# Shaping a nanobody against holo-[acyl-carrier-protein] synthase

The binder covers a patch of strands, a short helix and a loop on holo-[acyl-carrier-protein] synthase from Alphaproteobacteria. Everything said here about binding, structures and outcomes alike, is computed rather than measured.

Target: MIIGIGTDICEINRIQPGEGFANKILSESEQEVLKAKKNKQVYLAKRFAAKEAISKAFGCGIGSKLSFKDISILNNEAGAPYVEISETAKSKLVDFSSIHISISDEKNYAIAYVIVEKI

Starting nanobody: QVQLVESGGGLVQAGGSLRLSCAASGFVDGINTMAWYRQAPGKEREWVAAITVRTGEPRYADSVKGRFTISRDNAKNTVYLQMNSLKPEDTAVYYCNVLQQVSPNTHRLYWGQGTQVTVSA

Folding the sequences together gives this model.
């Protein structure tokens, strides 16, 4: 059963590429990845949109139950994005069975689409 | 899909030790972190410890740091929780947990059945 859906669209040019914003929305592991990125705005925009969409799909928004740093979106060896949720956030979130996520970008925008299910 | 089986729980006196195991079987690809949680009667489930599979890097909740050690046997897909200096407040059902990437778009949350740990005064 689908228990939540979230989407978020983010204008890439609106993203502040400085360390302040990156430290606010990225986990430690994601900040290490960011150091090697040529286009930091695109990376940040995709993570921002994805984390907002995840929080909407859980029905809580970004806040005390689920912060930006509670979510890490990294890449496996095949290059596919994978999601980590912090251990403390998993204990606070509504019960769920699966997270479905798709992230896409164009010249000016990043978008994420998330479905949360409970079986 | 992955299956998680915890073992090693039991009754122990305060100050004692137990070693919990979580064996992962079936399809184990797409697991980046294995974690232990616990739930005492009438309380919310709380995180205890986690280990990053690829690097072996451990993490601990403050309440258990210095007393508990998480480790992994790379060859067996098994995670261990060594619990030393046990206290009555450590009494709980202990659960193993993963969030597995089962396809590029889908991550599934798995819990084991749990193993009871009881620490007597």
């Amino acid at each position: 059963m689908i228990i939540g859906i979230g989407t978020d669209i983010c204008e890439i040019n609106r993203i502040q590429p400085g360390e302040g914003f990156a430290n606010k929305i990225l986990s430690e592991s994601e900040q290490e990845v960011l150091k090697a990125k040529k286009n930091k705005q695109v990376y940040l925009a995709k993570r921002f949109a994805a984390k907002e969409a995840i929080s909407k799909a859980f029905g809580c928004g970004i806040g005390s139950k689920l912060s930006f740093k509670d979510i890490s979106i990294l890449n496996n060896e095949a290059g596919a994005p994978y999601v980590e949720i912090s251990e403390t956030a998993k204990s606070k979130l509504v019960d769920f069975s699966s997270i479905h996520i798709s992230i896409s970008d164009e010249k000016n925008y990043a978008i994420a689409y998330v479905i949360v299910e409970k079986i | 899909q992955v299956q998680l089986v915890e073992s090693g729980g039991g009754l122990v006196q305060a100050g004692g030790s137990l070693r919990l195991s979580c064996a992962a079987s079936g399809f184990v690809d797409g697991i980046n972190t294995m974690a232990w949680y616990r739930q005492a009667p009438g309380k919310e489930r709380e995180w205890v410890a986690a280990i990053t599979v690829r690097t072996g890097e451990p993490r601990y909740a403050d309440s258990v740091k210095g007393r508990f050690t998480i480790s992994r046997d790379n060859a067996k897909n098994t995670v261990y929780l060594q619990m030393n200096s046990l206290k009555p407040e450590d009494t709980a059902v202990y659960y193993c947990n993963v969030l597995q990437q089962v396809s590029p778009n889908t991550h599934r949350l798995y819990w084991g059945q749990g193993t009871q740990v009881t620490v007597s005064a």

Numbering is sequential along each chain, not by an antibody scheme. Residues belong to the binder unless marked as the target's. Each trial is compared with the working design, the best so far, and substitutions carry forward only where stated.

## 1. H107M

In CDR3, H107 rests on target Y82 and V83 and hydrogen-bonds to the backbones of target V83 and I99. What does H107M do to target engagement?

It probably weakens it greatly, leaving no reliable pose. Flexible methionine may be a poor replacement for the ring.

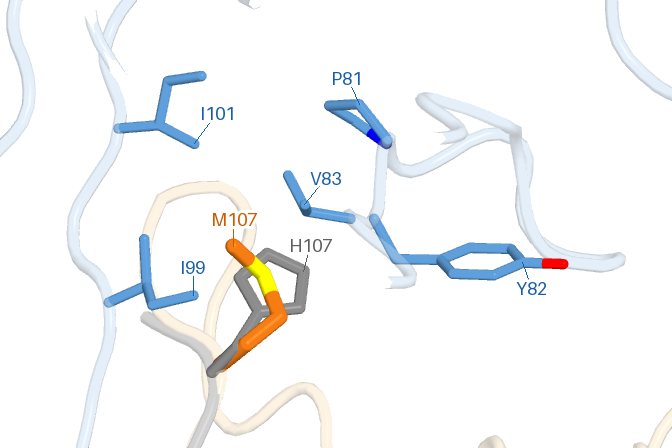
H107M near target Y82, V83 and I99, with the old side chain gray, the new one orange and target residues blue. Only one of the repeated predictions is pictured each time, with dashes for its possible hydrogen bonds; some don't hold up in repeat predictions, and the text doesn't count them.

## 2. N105H

N105, in CDR3, makes a backbone hydrogen bond with target I101. Is N105H likely to make the binder stickier?

No, it is likely about unchanged. Histidine keeps the bond, which needs no particular side chain.

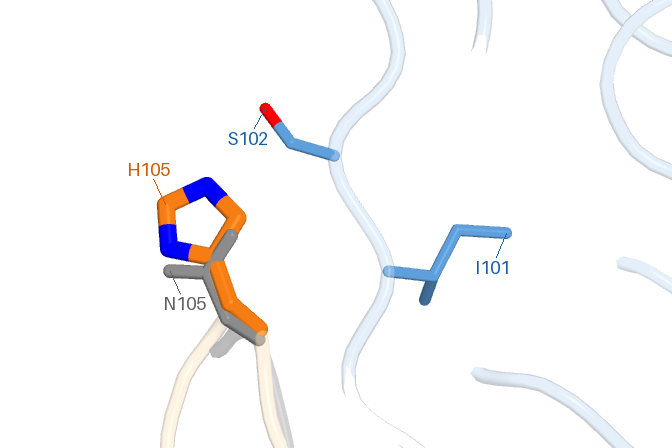
N105H beside target I101 and S102.

## 3. R59Q/Q101E

R59 in CDR2 forms a salt bridge with target E87. Q101 in CDR3 lies against target Y82 and hydrogen-bonds to target N76 and the P81 backbone. What is the expected effect of R59Q/Q101E?

Binding is expected to diminish sharply, and no dependable pose emerges. Glutamine cannot form the salt bridge and glutamate lacks an amide donor, so either could be responsible.

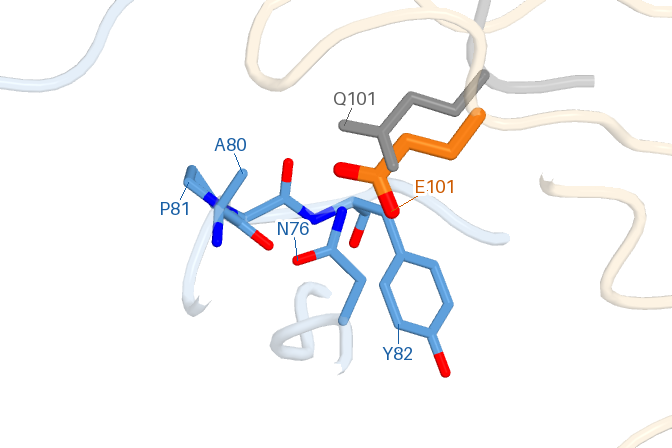
Q101E, overlaid on the earlier pose, near target N76, P81 and Y82.

## 4. H107L

H107 touches target Y82, V83 and I99. Does binding go down after H107L?

No, it is predicted to rise, and this becomes the working design. Leucine packs against target V83 and I99, keeping the backbone bond to the latter. Its compact, branched shape may suit these nonpolar neighbors better than methionine does.

Elsewhere, N32 bonds to the target's V83 backbone, R45 pairs with target D95 and R54 meets target Y82, while Q101 releases the target's P81 backbone.

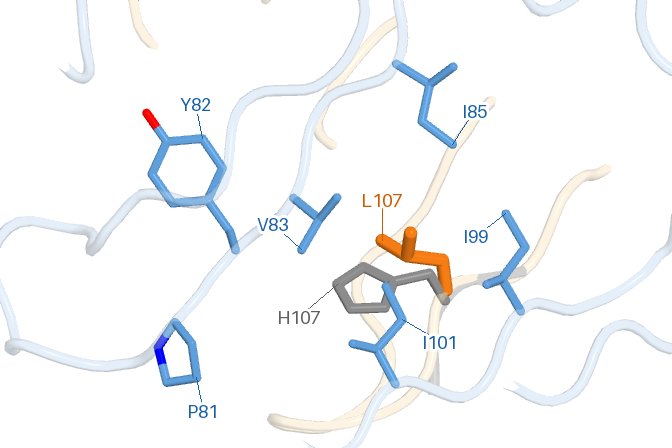
H107L among target V83, I85 and I99.

## 5. N32L

N32 in CDR1 touches target Y82 and bonds to the target's V83 backbone. How does N32L affect engagement?

Engagement is probably far weaker, without a trustworthy pose. Leucine's side chain cannot hydrogen-bond, which may matter in this working design.

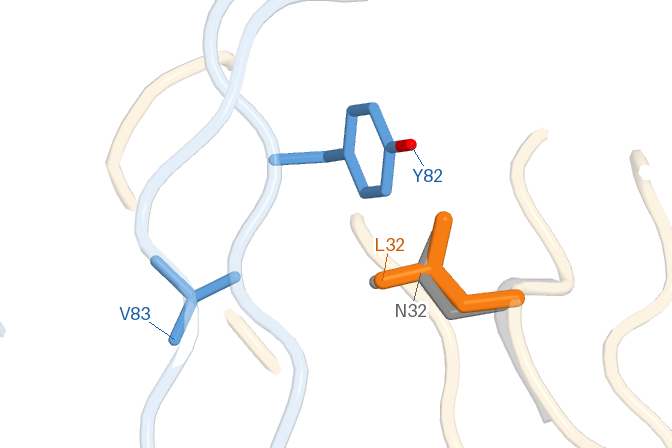
N32L, overlaid on the earlier pose, beside target Y82 and V83.

## 6. T106D/L107G

In CDR3, T106 touches and hydrogen-bonds to target H100, while L107 sits against target V83 and I99. Is T106D/L107G likely to be stickier?

No, it is likely much less sticky, and its placement is uncertain. Glycine removes the nonpolar side chain and aspartate adds charge, but their effects cannot be separated.

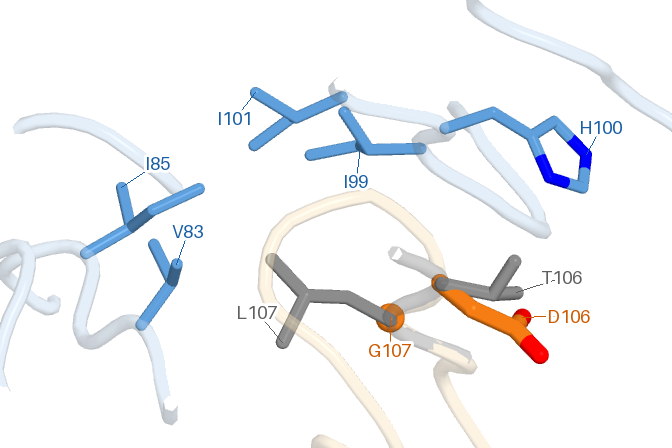
T106D/L107G, overlaid on the earlier pose, near target V83, I99 and H100.

## 7. L109W

L109 in CDR3 rests on target F96 and makes a backbone bond with target S97. What should we expect from L109W?

Binding is expected to fall steeply. Tryptophan keeps those contacts and also reaches target E84, I85, K90, S98 and I99. However, the pose shifts, N32 leaves target Y82 and V83, and framework Y37 loses a bond to target E87. The bulky ring seems to gain contacts by displacing the binder.

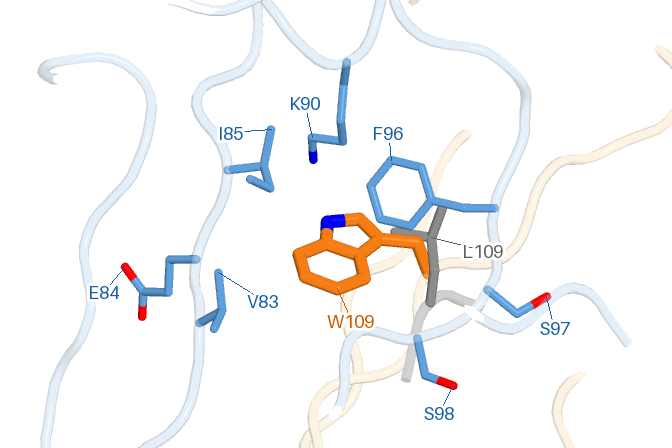
L109W among target I85, K90, F96 and S97.

## 8. R54D

R54 in CDR2 lies against target Y82 and hydrogen-bonds to it. Does R54D lower binding?

Yes, a large drop is predicted, with no convincing pose. Short, negative aspartate probably cannot reproduce arginine's contact with the tyrosine.

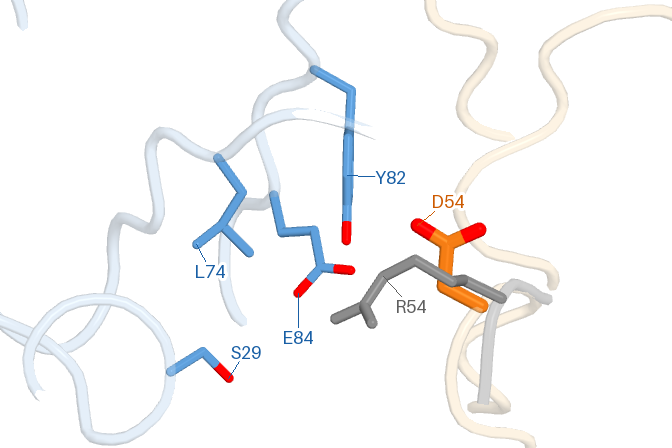
R54D, overlaid on the earlier pose, near target Y82 and E84.

## 9. T106Y

T106 packs against and bonds to target H100. What follows for engagement from T106Y?

It probably becomes much weaker, and the model finds no secure placement. Tyrosine retains a hydroxyl, but its ring may be too large here.

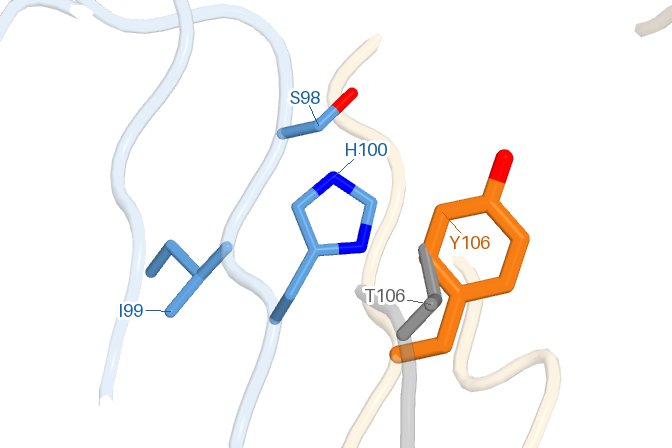
T106Y, overlaid on the earlier pose, near target S98, I99 and H100.

## 10. R54K

R54 packs and hydrogen-bonds at target Y82. Is R54K likely to make the binder stickier?

No, it is likely far less sticky, with no reliable pose. Lysine preserves the charge, so arginine's flat guanidinium group may be what matters.

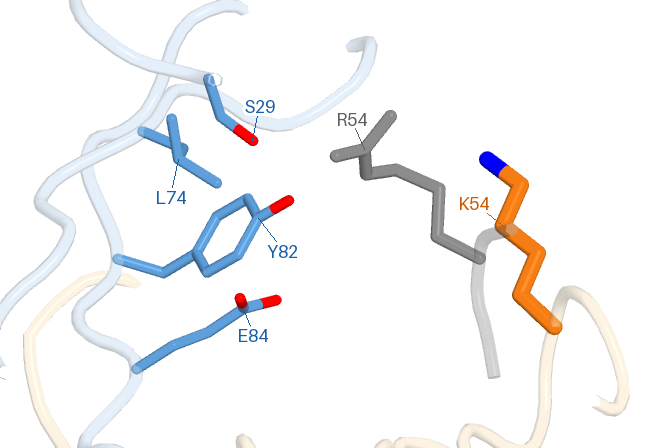
R54K near target Y82 and E84.

## 11. L107Q

L107 nestles against target V83 and I99. What effect is expected from L107Q?

Binding is expected to diminish greatly, and the pose becomes uncertain. Glutamine, like methionine, is long and flexible, suggesting that shape matters here alongside polarity.

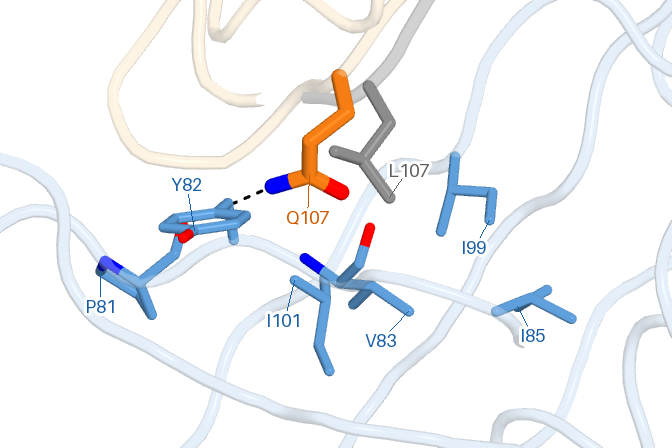
L107Q among target V83, I85 and I99.

## 12. P104L

P104 in CDR3 rests on target P81. Does binding drop with P104L?

Yes, the predicted drop is large. Leucine still touches target P81, so the contacts do not explain it. Proline's rigidity may help shape the loop.

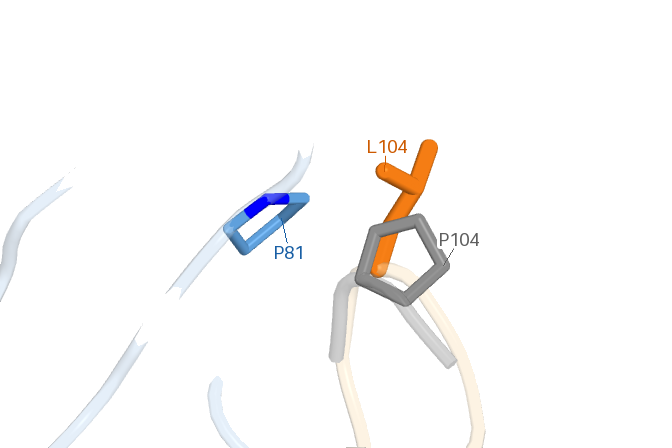
P104L beside target P81.

## 13. L99W

L99 in CDR3 only grazes target V83, I85 and K90. What does L99W mean for engagement?

Engagement is probably stronger, and this becomes the working design. Tryptophan packs against target I85, K90, F96 and I99 and hydrogen-bonds to the target's V83 backbone. It appears to fill a largely nonpolar space while offering its ring NH as a donor.

L109 also reaches target K90, although N32 loses its hold on target Y82 and V83, and Y37 loses a bond to target E87.

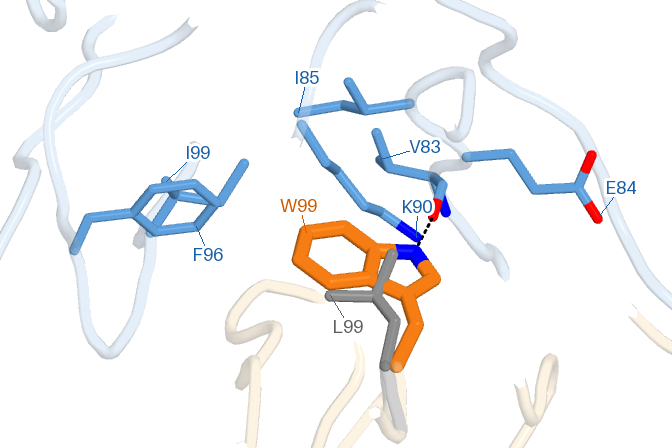
L99W among target V83, I85, K90, F96 and I99.

## 14. N32M/W99N

N32 now just brushes target Y82, while W99 sits among target V83, I85, K90, F96 and I99. Is N32M/W99N likely to be stickier?

No, it is likely much less sticky. Methionine packs against target Y82 and asparagine bonds to target K90, but the ring's packing disappears, and Q101, P104 and L107 lose contacts. Removing tryptophan is a plausible cause, though this pair does not isolate it.

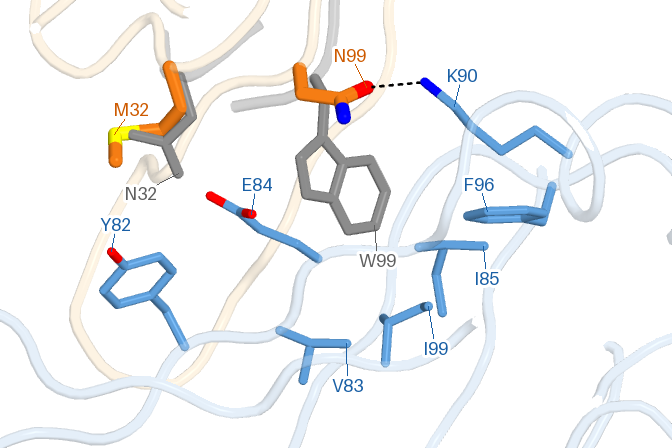
N32M/W99N near target Y82, I85, K90 and F96.

## 15. W99Y

W99 combines packing around target I85 and F96 with a bond to the target's V83 backbone. What is expected of W99Y?

Much weaker binding is expected, with no dependable pose. Tyrosine is aromatic too, but its shape and donor position may not fit.

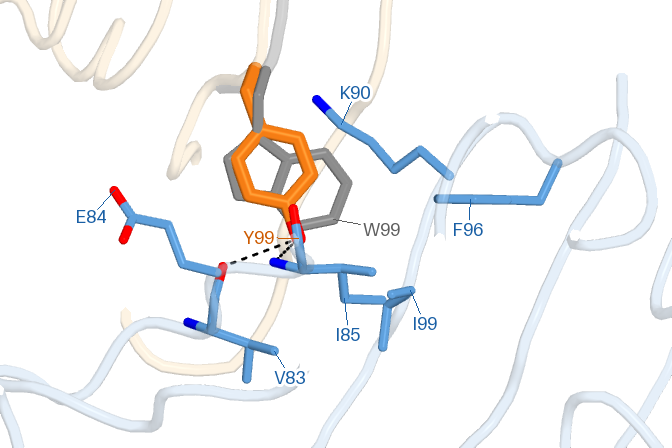
W99Y among target V83, I85, K90 and F96.

## 16. N32L/N105H

N32 makes only glancing contact with target Y82, and N105 has its backbone bond with target I101. Does N32L/N105H reduce binding?

No, predicted binding improves, and both substitutions enter the working design. Leucine packs against target Y82 and E84. Histidine keeps the backbone bond and adds packing against target I101 and S102.

Tried singly in earlier designs, N32L was strongly unfavorable and N105H neutral. With W99 present, N32 has already lost its bond to target V83, so replacing it may cost less. Neither substitution can be credited alone.

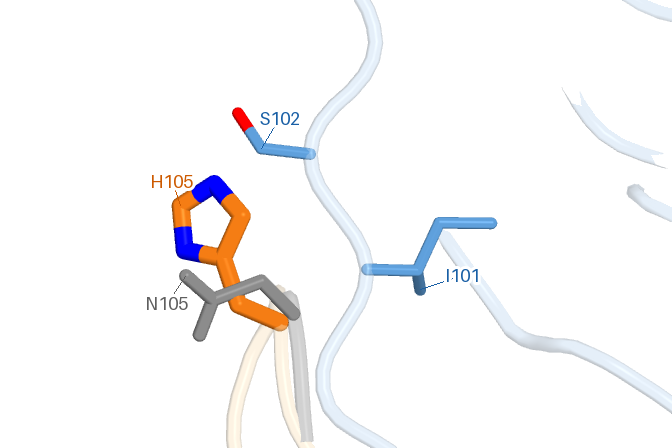
N105H against target I101 and S102.

## 17. W99G

W99 contacts target V83, I85, K90, F96 and I99. How does W99G change engagement?

It probably weakens it substantially. Glycine makes no lasting target contact and presumably leaves the space empty. L32 and T33 also release target E84, and framework W47 leaves target T88.

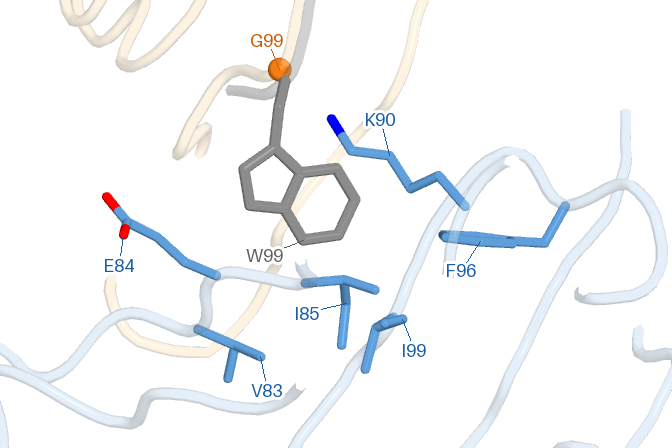
W99G near target V83, I85, K90 and F96.

## What this target wants

The best design, from trial 16, carries N32L/L99W/N105H/H107L. It is predicted to bind far better than the start, with a confidently modelled interface.

Final sequence: QVQLVESGGGLVQAGGSLRLSCAASGFVDGILTMAWYRQAPGKEREWVAAITVRTGEPRYADSVKGRFTISRDNAKNTVYLQMNSLKPEDTAVYYCNVWQQVSPHTLRLYWGQGTQVTVSA

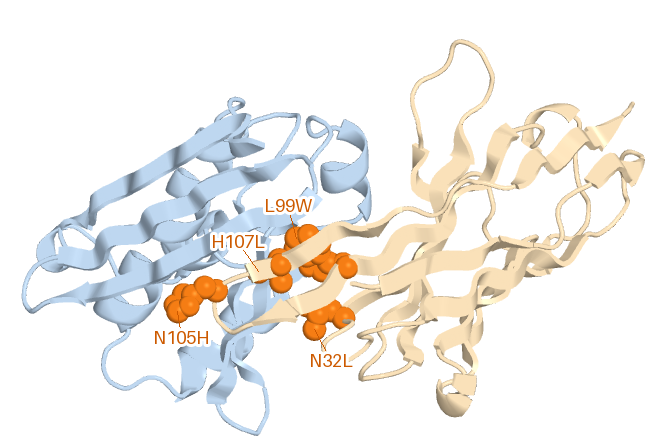
The final complex, with the target pale blue, the binder pale orange and side chains that differ from the start as orange spheres.

The predictions favor a CDR3 that pairs its backbone with target I101, I99 and S97 through positions 105, 107 and 109. They favor tryptophan at 99 and leucine at 107 to cover the nonpolar patch around target V83, I85, F96 and I99. Nearby, they favor rigid P104, small polar T106 and moderately sized L109. L32 and H105 are favored as a pair with W99 present.

The modelled interface also retains Q101 at target Y82 and V83, T33 at target E84, and Y37, W47, A50 and salt-bridging R59 around target E87. Arginine is preferred at 54, although it is not among the final contacts.

The predictions argue against large rings at 106 or 109, long flexible side chains at 107 and shrinking W99. They also warn against assuming that similar residues are interchangeable, as R54K and W99Y show.